The target is small ribosomal subunit protein bS6 from Cyanobacteriota.

Target sequence: MSNNYEMMYILRPDLSEEQVQEVSSKYKTMLQDSGASDLQVQVRGKRHLAYPIQNFNDGIYIQVNYKADGSQIKAVERDMRLGEMVIRYLTMKLDAEPIALEADAPPSEPAAPGA

Starting antibody Fv, with heavy (H:) and light (L:) chains each numbered sequentially: VH: EVQLVESGGGLVQPGGSLRLSCAASGFTFSRYSMNWVRQAPGKGLEWVGEIDNFMGKTTTHYAESVKGRFTISRDDSKNSLYLQMNSLKTEDTAVYYCARLNLFYSIDGNSGDPESPWGQGTTVTVSS VL: DIVMTQTPLSLSVTPGQPASISCKSSQSLRLFPNLDALNWVLQKPGQSPQRLIYEVSKRSSGVPDRFSGSGSGTDFTLKISRVEAEDVGVYYCMQSYSLATFGQGTKLEIK

Modelled complex:
Amino acid sequence: MSNNYEMMYILRPDLSEEQVQEVSSKYKTMLQDSGASDLQVQVRGKRHLAYPIQNFNDGIYIQVNYKADGSQIKAVERDMRLGEMVIRYLTMKLDAEPIALEADAPPSEPAAPGA
Amino acid sequence: EVQLVESGGGLVQPGGSLRLSCAASGFTFSRYSMNWVRQAPGKGLEWVGEIDNFMGKTTTHYAESVKGRFTISRDDSKNSLYLQMNSLKTEDTAVYYCARLNLFYSIDGNSGDPESPWGQGTTVTVSS
Amino acid sequence: DIVMTQTPLSLSVTPGQPASISCKSSQSLRLFPNLDALNWVLQKPGQSPQRLIYEVSKRSSGVPDRFSGSGSGTDFTLKISRVEAEDVGVYYCMQSYSLATFGQGTKLEIK
Repeated sequence: MSNNYEMMYILRPDLSEEQVQEVSSKYKTMLQDSGASDLQVQVRGKRHLAYPIQNFNDGIYIQVNYKADGSQIKAVERDMRLGEMVIRYLTMKLDAEPIALEADAPPSEPAAPGA
Repeated sequence: EVQLVESGGGLVQPGGSLRLSCAASGFTFSRYSMNWVRQAPGKGLEWVGEIDNFMGKTTTHYAESVKGRFTISRDDSKNSLYLQMNSLKTEDTAVYYCARLNLFYSIDGNSGDPESPWGQGTTVTVSS
Repeated sequence: DIVMTQTPLSLSVTPGQPASISCKSSQSLRLFPNLDALNWVLQKPGQSPQRLIYEVSKRSSGVPDRFSGSGSGTDFTLKISRVEAEDVGVYYCMQSYSLATFGQGTKLEIK
């Protein structure tokens, strides 16, 4: 039983390109090792935040789309919450539509944030 | 069949107001940031502003030349983007385009050619 | 704001000859190793803008292979190997590293 998920997270803006790659690879591997498949990792760009987060005014936006049973989310989001590189995150469960850059999808429901 | 269609342009006096609309079709409108870009007669392209839905929050950003006078909004249930223009000046005279400019840059995965649609534009003329 | 500077601002080319347009950004556009957020947009006379190139060198669907992009960091180039009459218009570089900004445009004409 597999669902489509979309995880978005914001990294500190002061990371090098290599650090961004390292962090994004870490979370990709964590998801894969926990049974996620069909992973698509996308960089959405460096954006000004609507309000400062941890005294940062900008962040690097990463999106990960994947198929999984959902058991992976809690551990990944806990690592993000406890670490120093990710300043914001959210995972959404999507209906069974193509991920990112595709036509209209049915309404999706948010997945619970990590505990 | 991805389409953006602007409407609402017209002639208005300085100090006046006008509301532009953009109807989107053929893509999941709510998942993308949307932009307004304008082009004054004989001039280049000028970004006006952006509205994005990210992490369940709607955020807007504006070019300094329009900040405080223009407001971007969206209605995802109607696949519609709006630009409310207040306190219009003669330098706001331009063709206004709605466009999807923000692309997801795939670094791992199977995304095809990401689309970047522009509308046909709607003309705003601000003169006495 | 990221300032995008194009040169030349006007270009007159004999049909069949190459053309080259330079774009410089005020800061690096690199988002990820080997990924720079630089696009080229063409506005043909009387038409809406259309994207030609994304990620520096990737052609949008339907764009002929005589168009090629190159560069990294802050310096980027659009080349047309053999200019045709249908290539006339104004070419803009546009960064999508953050909130979009455009170069001034390069008007390409046939002489």

Nothing here is measured; all structures and outcomes are predictions.

Trial 1 is H:F104Y, and honestly, the prediction looks like a wash. The phenylalanine rests against target residues Q42, R44, Q63 and L101 (target residues carry no prefix). Tyrosine's hydroxyl allows a hydrogen bond to R44, but the pose shifts and the other three contacts go, so gain and loss may cancel.

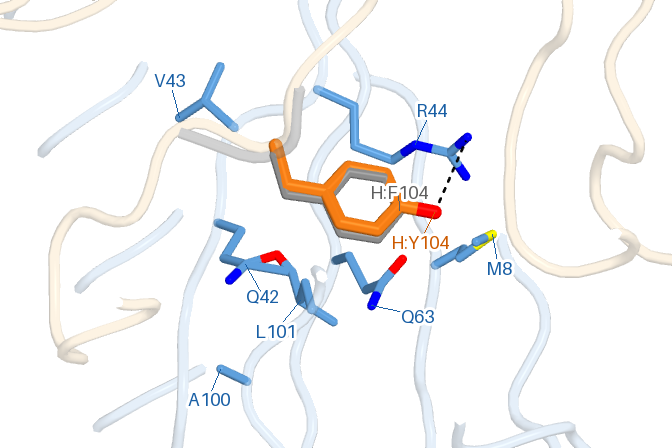
H:F104Y near Q42, R44, Q63 and L101, with the old side chain gray, the new one orange and target residues blue. In every panel, a dashed line is a polar contact in that particular model; the description keeps to bonds found in a majority of the models.

In trial 2, the L:F32I variant looks like a better predicted binder than the incumbent and replaces it. Isoleucine keeps the contacts with helix residues V20 and Q21 but gives up V43. The binder resettles, bringing H:H61 into a hydrogen bond with the H48 backbone. A smaller hydrophobe may simply sit more comfortably against this helix.

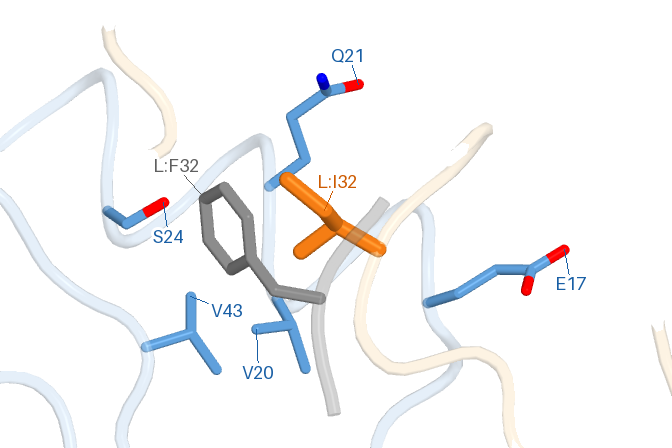
L:F32I beside V20, Q21 and V43.

Trial 3's binder, bearing H:F54Y and L:L31I, is predicted to perform like the incumbent, so neither change stays. H:Y54 extends its contacts from Y61 to M8, I10 and R44 and hydrogen-bonds to the backbones of Y9 and I62, while L:I31 still meets V43. The richer contacts don't explain the tie.

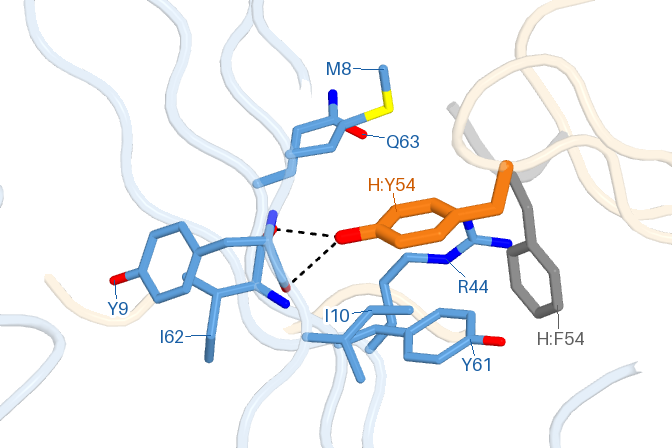
H:F54Y among M8, Y9, I10, R44, Y61 and I62.

Bottom line on trial 4, H:K57Y: predicted binding is about the same, and the incumbent stands. The lysine has no stable partner here, and tyrosine finds P113 near the target's C-terminus, probably too peripheral to add much.

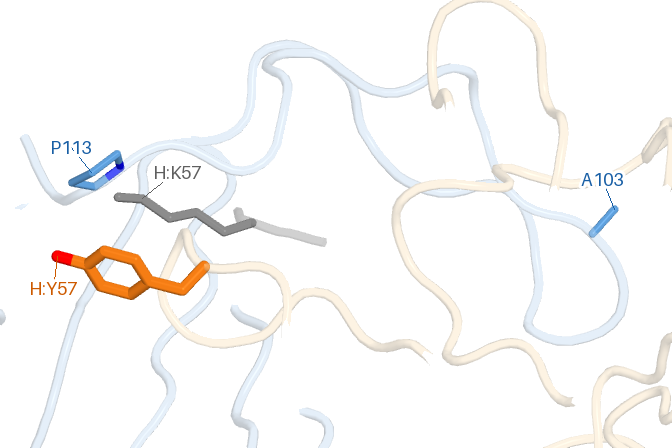
H:K57Y near A103 and P113.

Trial 5 combines H:M55F, H:F104Y and H:S116G. Honestly, the modelled mutant looks like an improvement, and all three carry forward. H:F55 takes over methionine's largely hydrophobic patch (M8, I10, R88, Y89, L90), trading Y9 for Y61. H:Y104 adds a hydrogen bond to R44, while H:D52 loses its salt bridge there. Position H:116 has no steady contact either way. No single change can claim the gain.

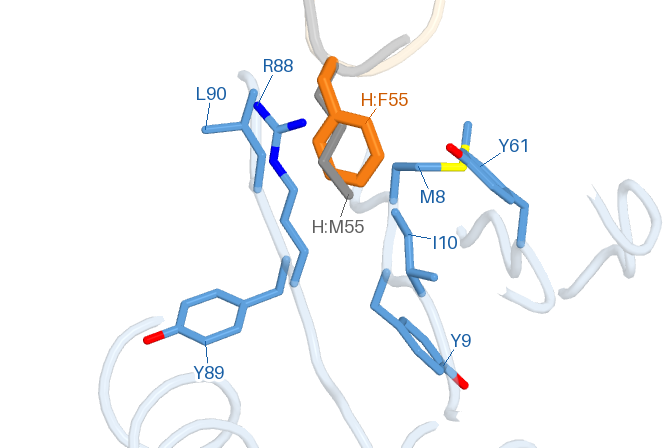
H:M55F against M8, I10, Y61, R88, Y89 and L90.

In trial 6, the L:S28R variant is predicted to bind neither better nor worse than the incumbent and is dropped. Serine only grazes E17, whereas arginine forms a salt bridge with it. The cost of desolvating and ordering a long, charged side chain may eat up the benefit.

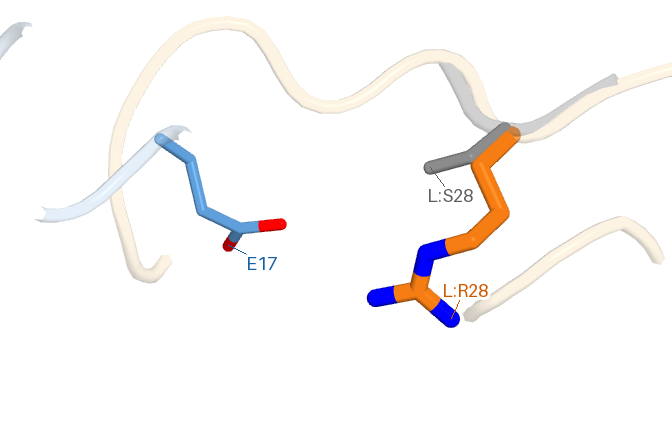
L:S28R beside E17, with the old binder laid onto the new pose.

Trial 7's binder, bearing H:R31Q and H:F55N, is predicted to underperform the incumbent. H:Q31 loses only glancing contacts with R44 and N65. H:N55 leaves most of the hydrophobic patch, instead hydrogen-bonding with E6 and touching L90 and M92. That retreat is the likelier cause, though the changes aren't separated.

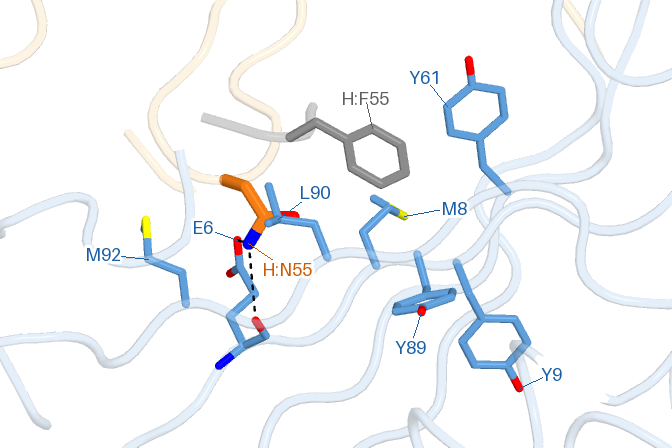
H:F55N near E6, M8, L90 and M92.

Bottom line on trial 8, H:D108Q with L:P33R: much poorer predicted binding. Neutral glutamine still touches K28 but cannot keep aspartate's salt bridge. Proline sits against E17, E18 and Q21, whereas arginine merely brushes E17 and Q21, despite its complementary charge. Either loss could matter, and removing proline may also loosen the loop.

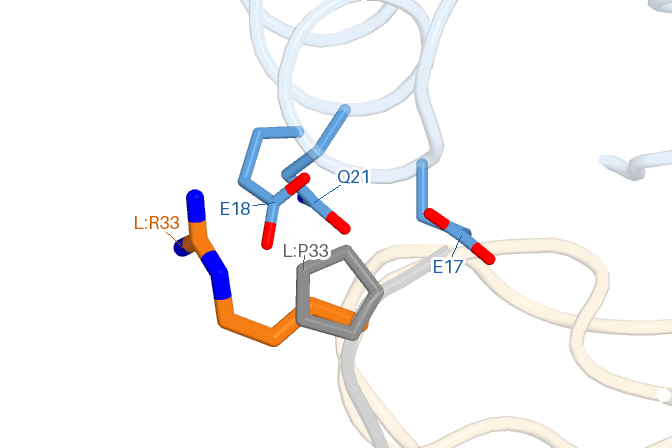
L:P33R beside E17, E18 and Q21.

Trial 9 brings H:F55M, H:Y104N and L:I32N. Honestly, this looks like a big step backward in predicted binding. Methionine still covers most of its patch, but H:N104 loses R44 and keeps only Q42. L:N32 swaps packing against V20 and Q21 for a hydrogen bond to Q21. Both asparagines plausibly give up useful buried surface.

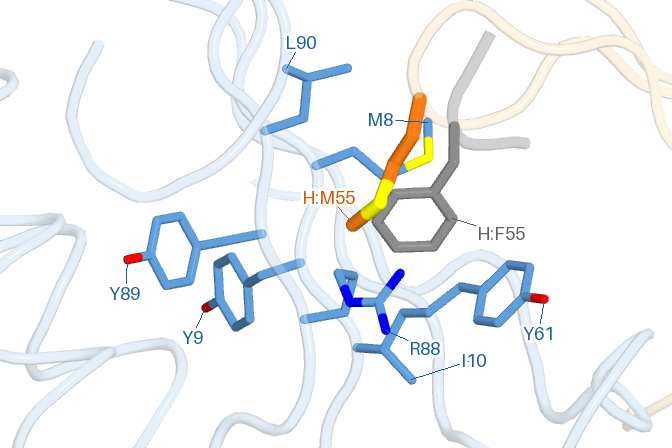
H:F55M among M8, Y9, I10, Y61 and L90.

In trial 10, the variant with H:F55M alone looks on a par with the incumbent in the prediction, so phenylalanine stays. Methionine loses Y61 but holds the rest of the patch, and H:D52 regains its salt bridge to R44. This points to one or both asparagines as trial 9's problem, and suggests H:M55F isn't essential to trial 5's gain.

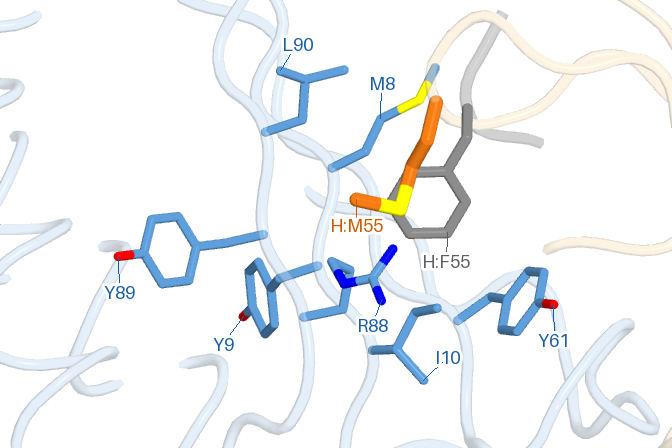
H:F55M against M8, I10, Y61, R88, Y89 and L90.

Trial 11's binder, bearing H:F55W, H:I107F and L:R30M, is predicted to fall far short of the incumbent. Tryptophan keeps M8 and L90 and reaches M92, but loses I10, Y61, R88 and Y89. H:F107 adds Q21 to its S24 and V41 contacts but loses the backbone hydrogen bond with V41. L:M30 still touches E17. The two larger side chains may be too bulky to seat properly.

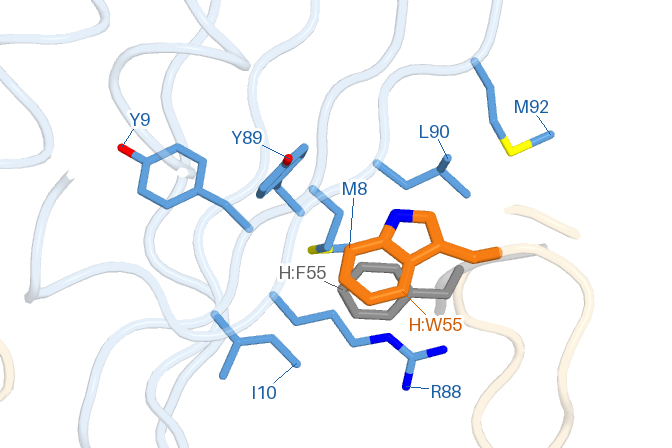
H:F55W near M8, I10, L90 and M92.

Bottom line on trial 12, H:E50R with H:N102L and H:S106R: poorer computed binding. H:R50 replaces a salt bridge to R47 with a positive charge close to both R44 and R47. H:L102 loses a faint R47 contact, and H:R106 gains a salt bridge to E102. Repulsion at the target's arginines probably outweighs that new pairing.

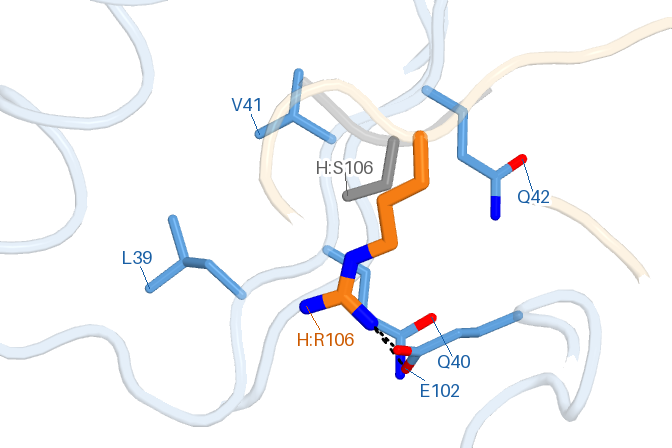
H:S106R near Q40 and E102, with the old binder laid onto the new pose.

Trial 13 pairs H:K57G with H:G112L. Honestly, the mutant looks like a predicted improvement, and it becomes the incumbent. Removing the lysine takes a positive charge away from R88, while leucine reaches L101, where glycine has no lasting contact. Less repulsion, more hydrophobic contact or both could be responsible.

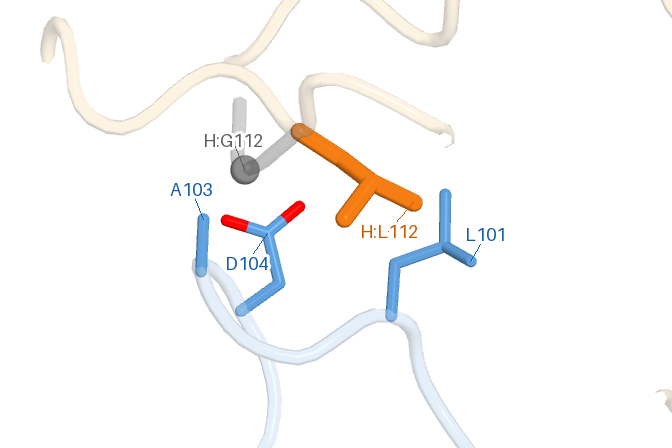
H:G112L near L101, with the old binder laid onto the new pose.

In trial 14, the L:S96T variant looks like neither a better nor a worse predicted binder, so serine stays. Neither side chain holds a target contact, and a new one between H:H61 and R47 brings no evident benefit.

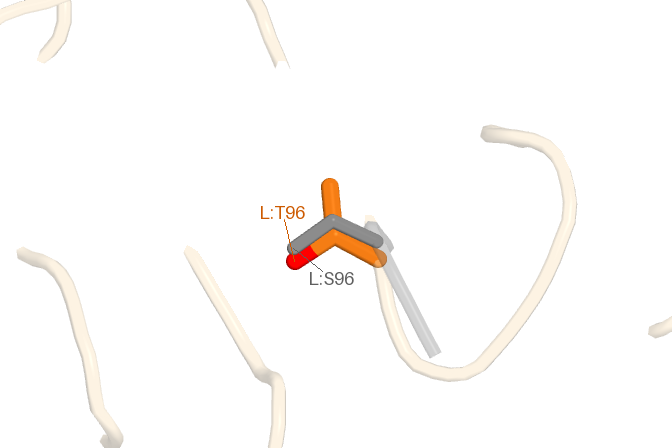
L:S96T, with no target residue close enough to draw.

Trial 15's binder, bearing H:F55Y, H:L112K and L:I32N, is predicted to underperform the incumbent badly. H:Y55 abandons the hydrophobic patch for E6 and M92, H:K112 loses L101, and L:N32 hydrogen-bonds to Q21 but loses V20. Each change puts a polar group into a hydrophobic contact, so all could share the blame.

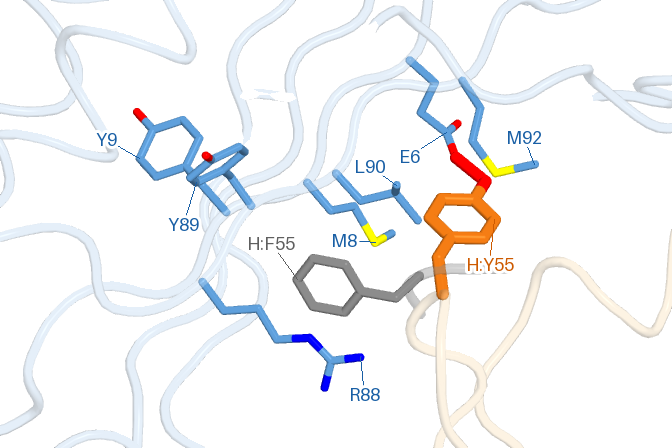
H:F55Y near E6, M8, L90 and M92.

The best design overall is trial 13's, predicted to bind far better than the start and modelled with a confident interface. It carries H:M55F, H:K57G, H:F104Y, H:G112L, H:S116G and L:F32I.

Final sequence: VH: EVQLVESGGGLVQPGGSLRLSCAASGFTFSRYSMNWVRQAPGKGLEWVGEIDNFFGGTTTHYAESVKGRFTISRDDSKNSLYLQMNSLKTEDTAVYYCARLNLYYSIDGNSLDPEGPWGQGTTVTVSS VL: DIVMTQTPLSLSVTPGQPASISCKSSQSLRLIPNLDALNWVLQKPGQSPQRLIYEVSKRSSGVPDRFSGSGSGTDFTLKISRVEAEDVGVYYCMQSYSLATFGQGTKLEIK

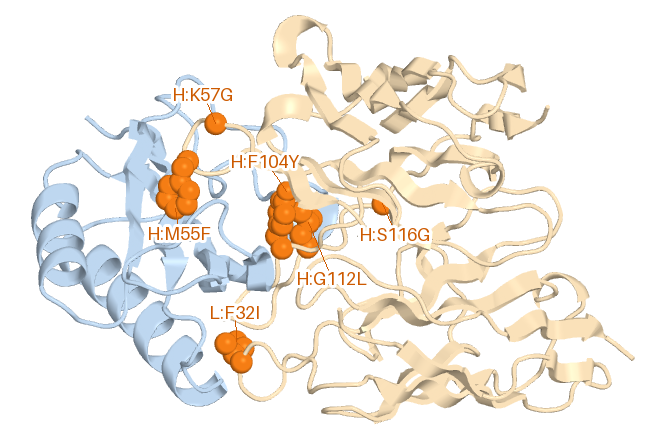
The final complex, with the target pale blue, the binder pale orange and side chains that differ from the start as orange spheres.

On the target's sheet, the predictions favor phenylalanine or methionine at H:55, covering M8, I10 and R88 through L90, with an aromatic at H:54 beside it. They also favor an aromatic at H:104 against Q42 and R44, and compact nonpolar residues, L:I32 and L:P33, along the helix. Backbone hydrogen bonds from H:Y105, H:I107 and L:Y97 to V43, V41 and K46 hold the strand edge, and H:L112 covers L101.

For charge, the favored designs keep H:E50 and H:D52 facing R47 and H:D108 facing K28, and the best has no lysine beside R88. The things to avoid, judging only from combined changes, are a positive charge at H:50, asparagine at H:104 or L:32, polar or oversized residues at H:55, extra bulk at H:107, and giving up H:D108 or L:P33. An extra hydrogen bond or salt bridge alone is no guarantee of better predicted binding.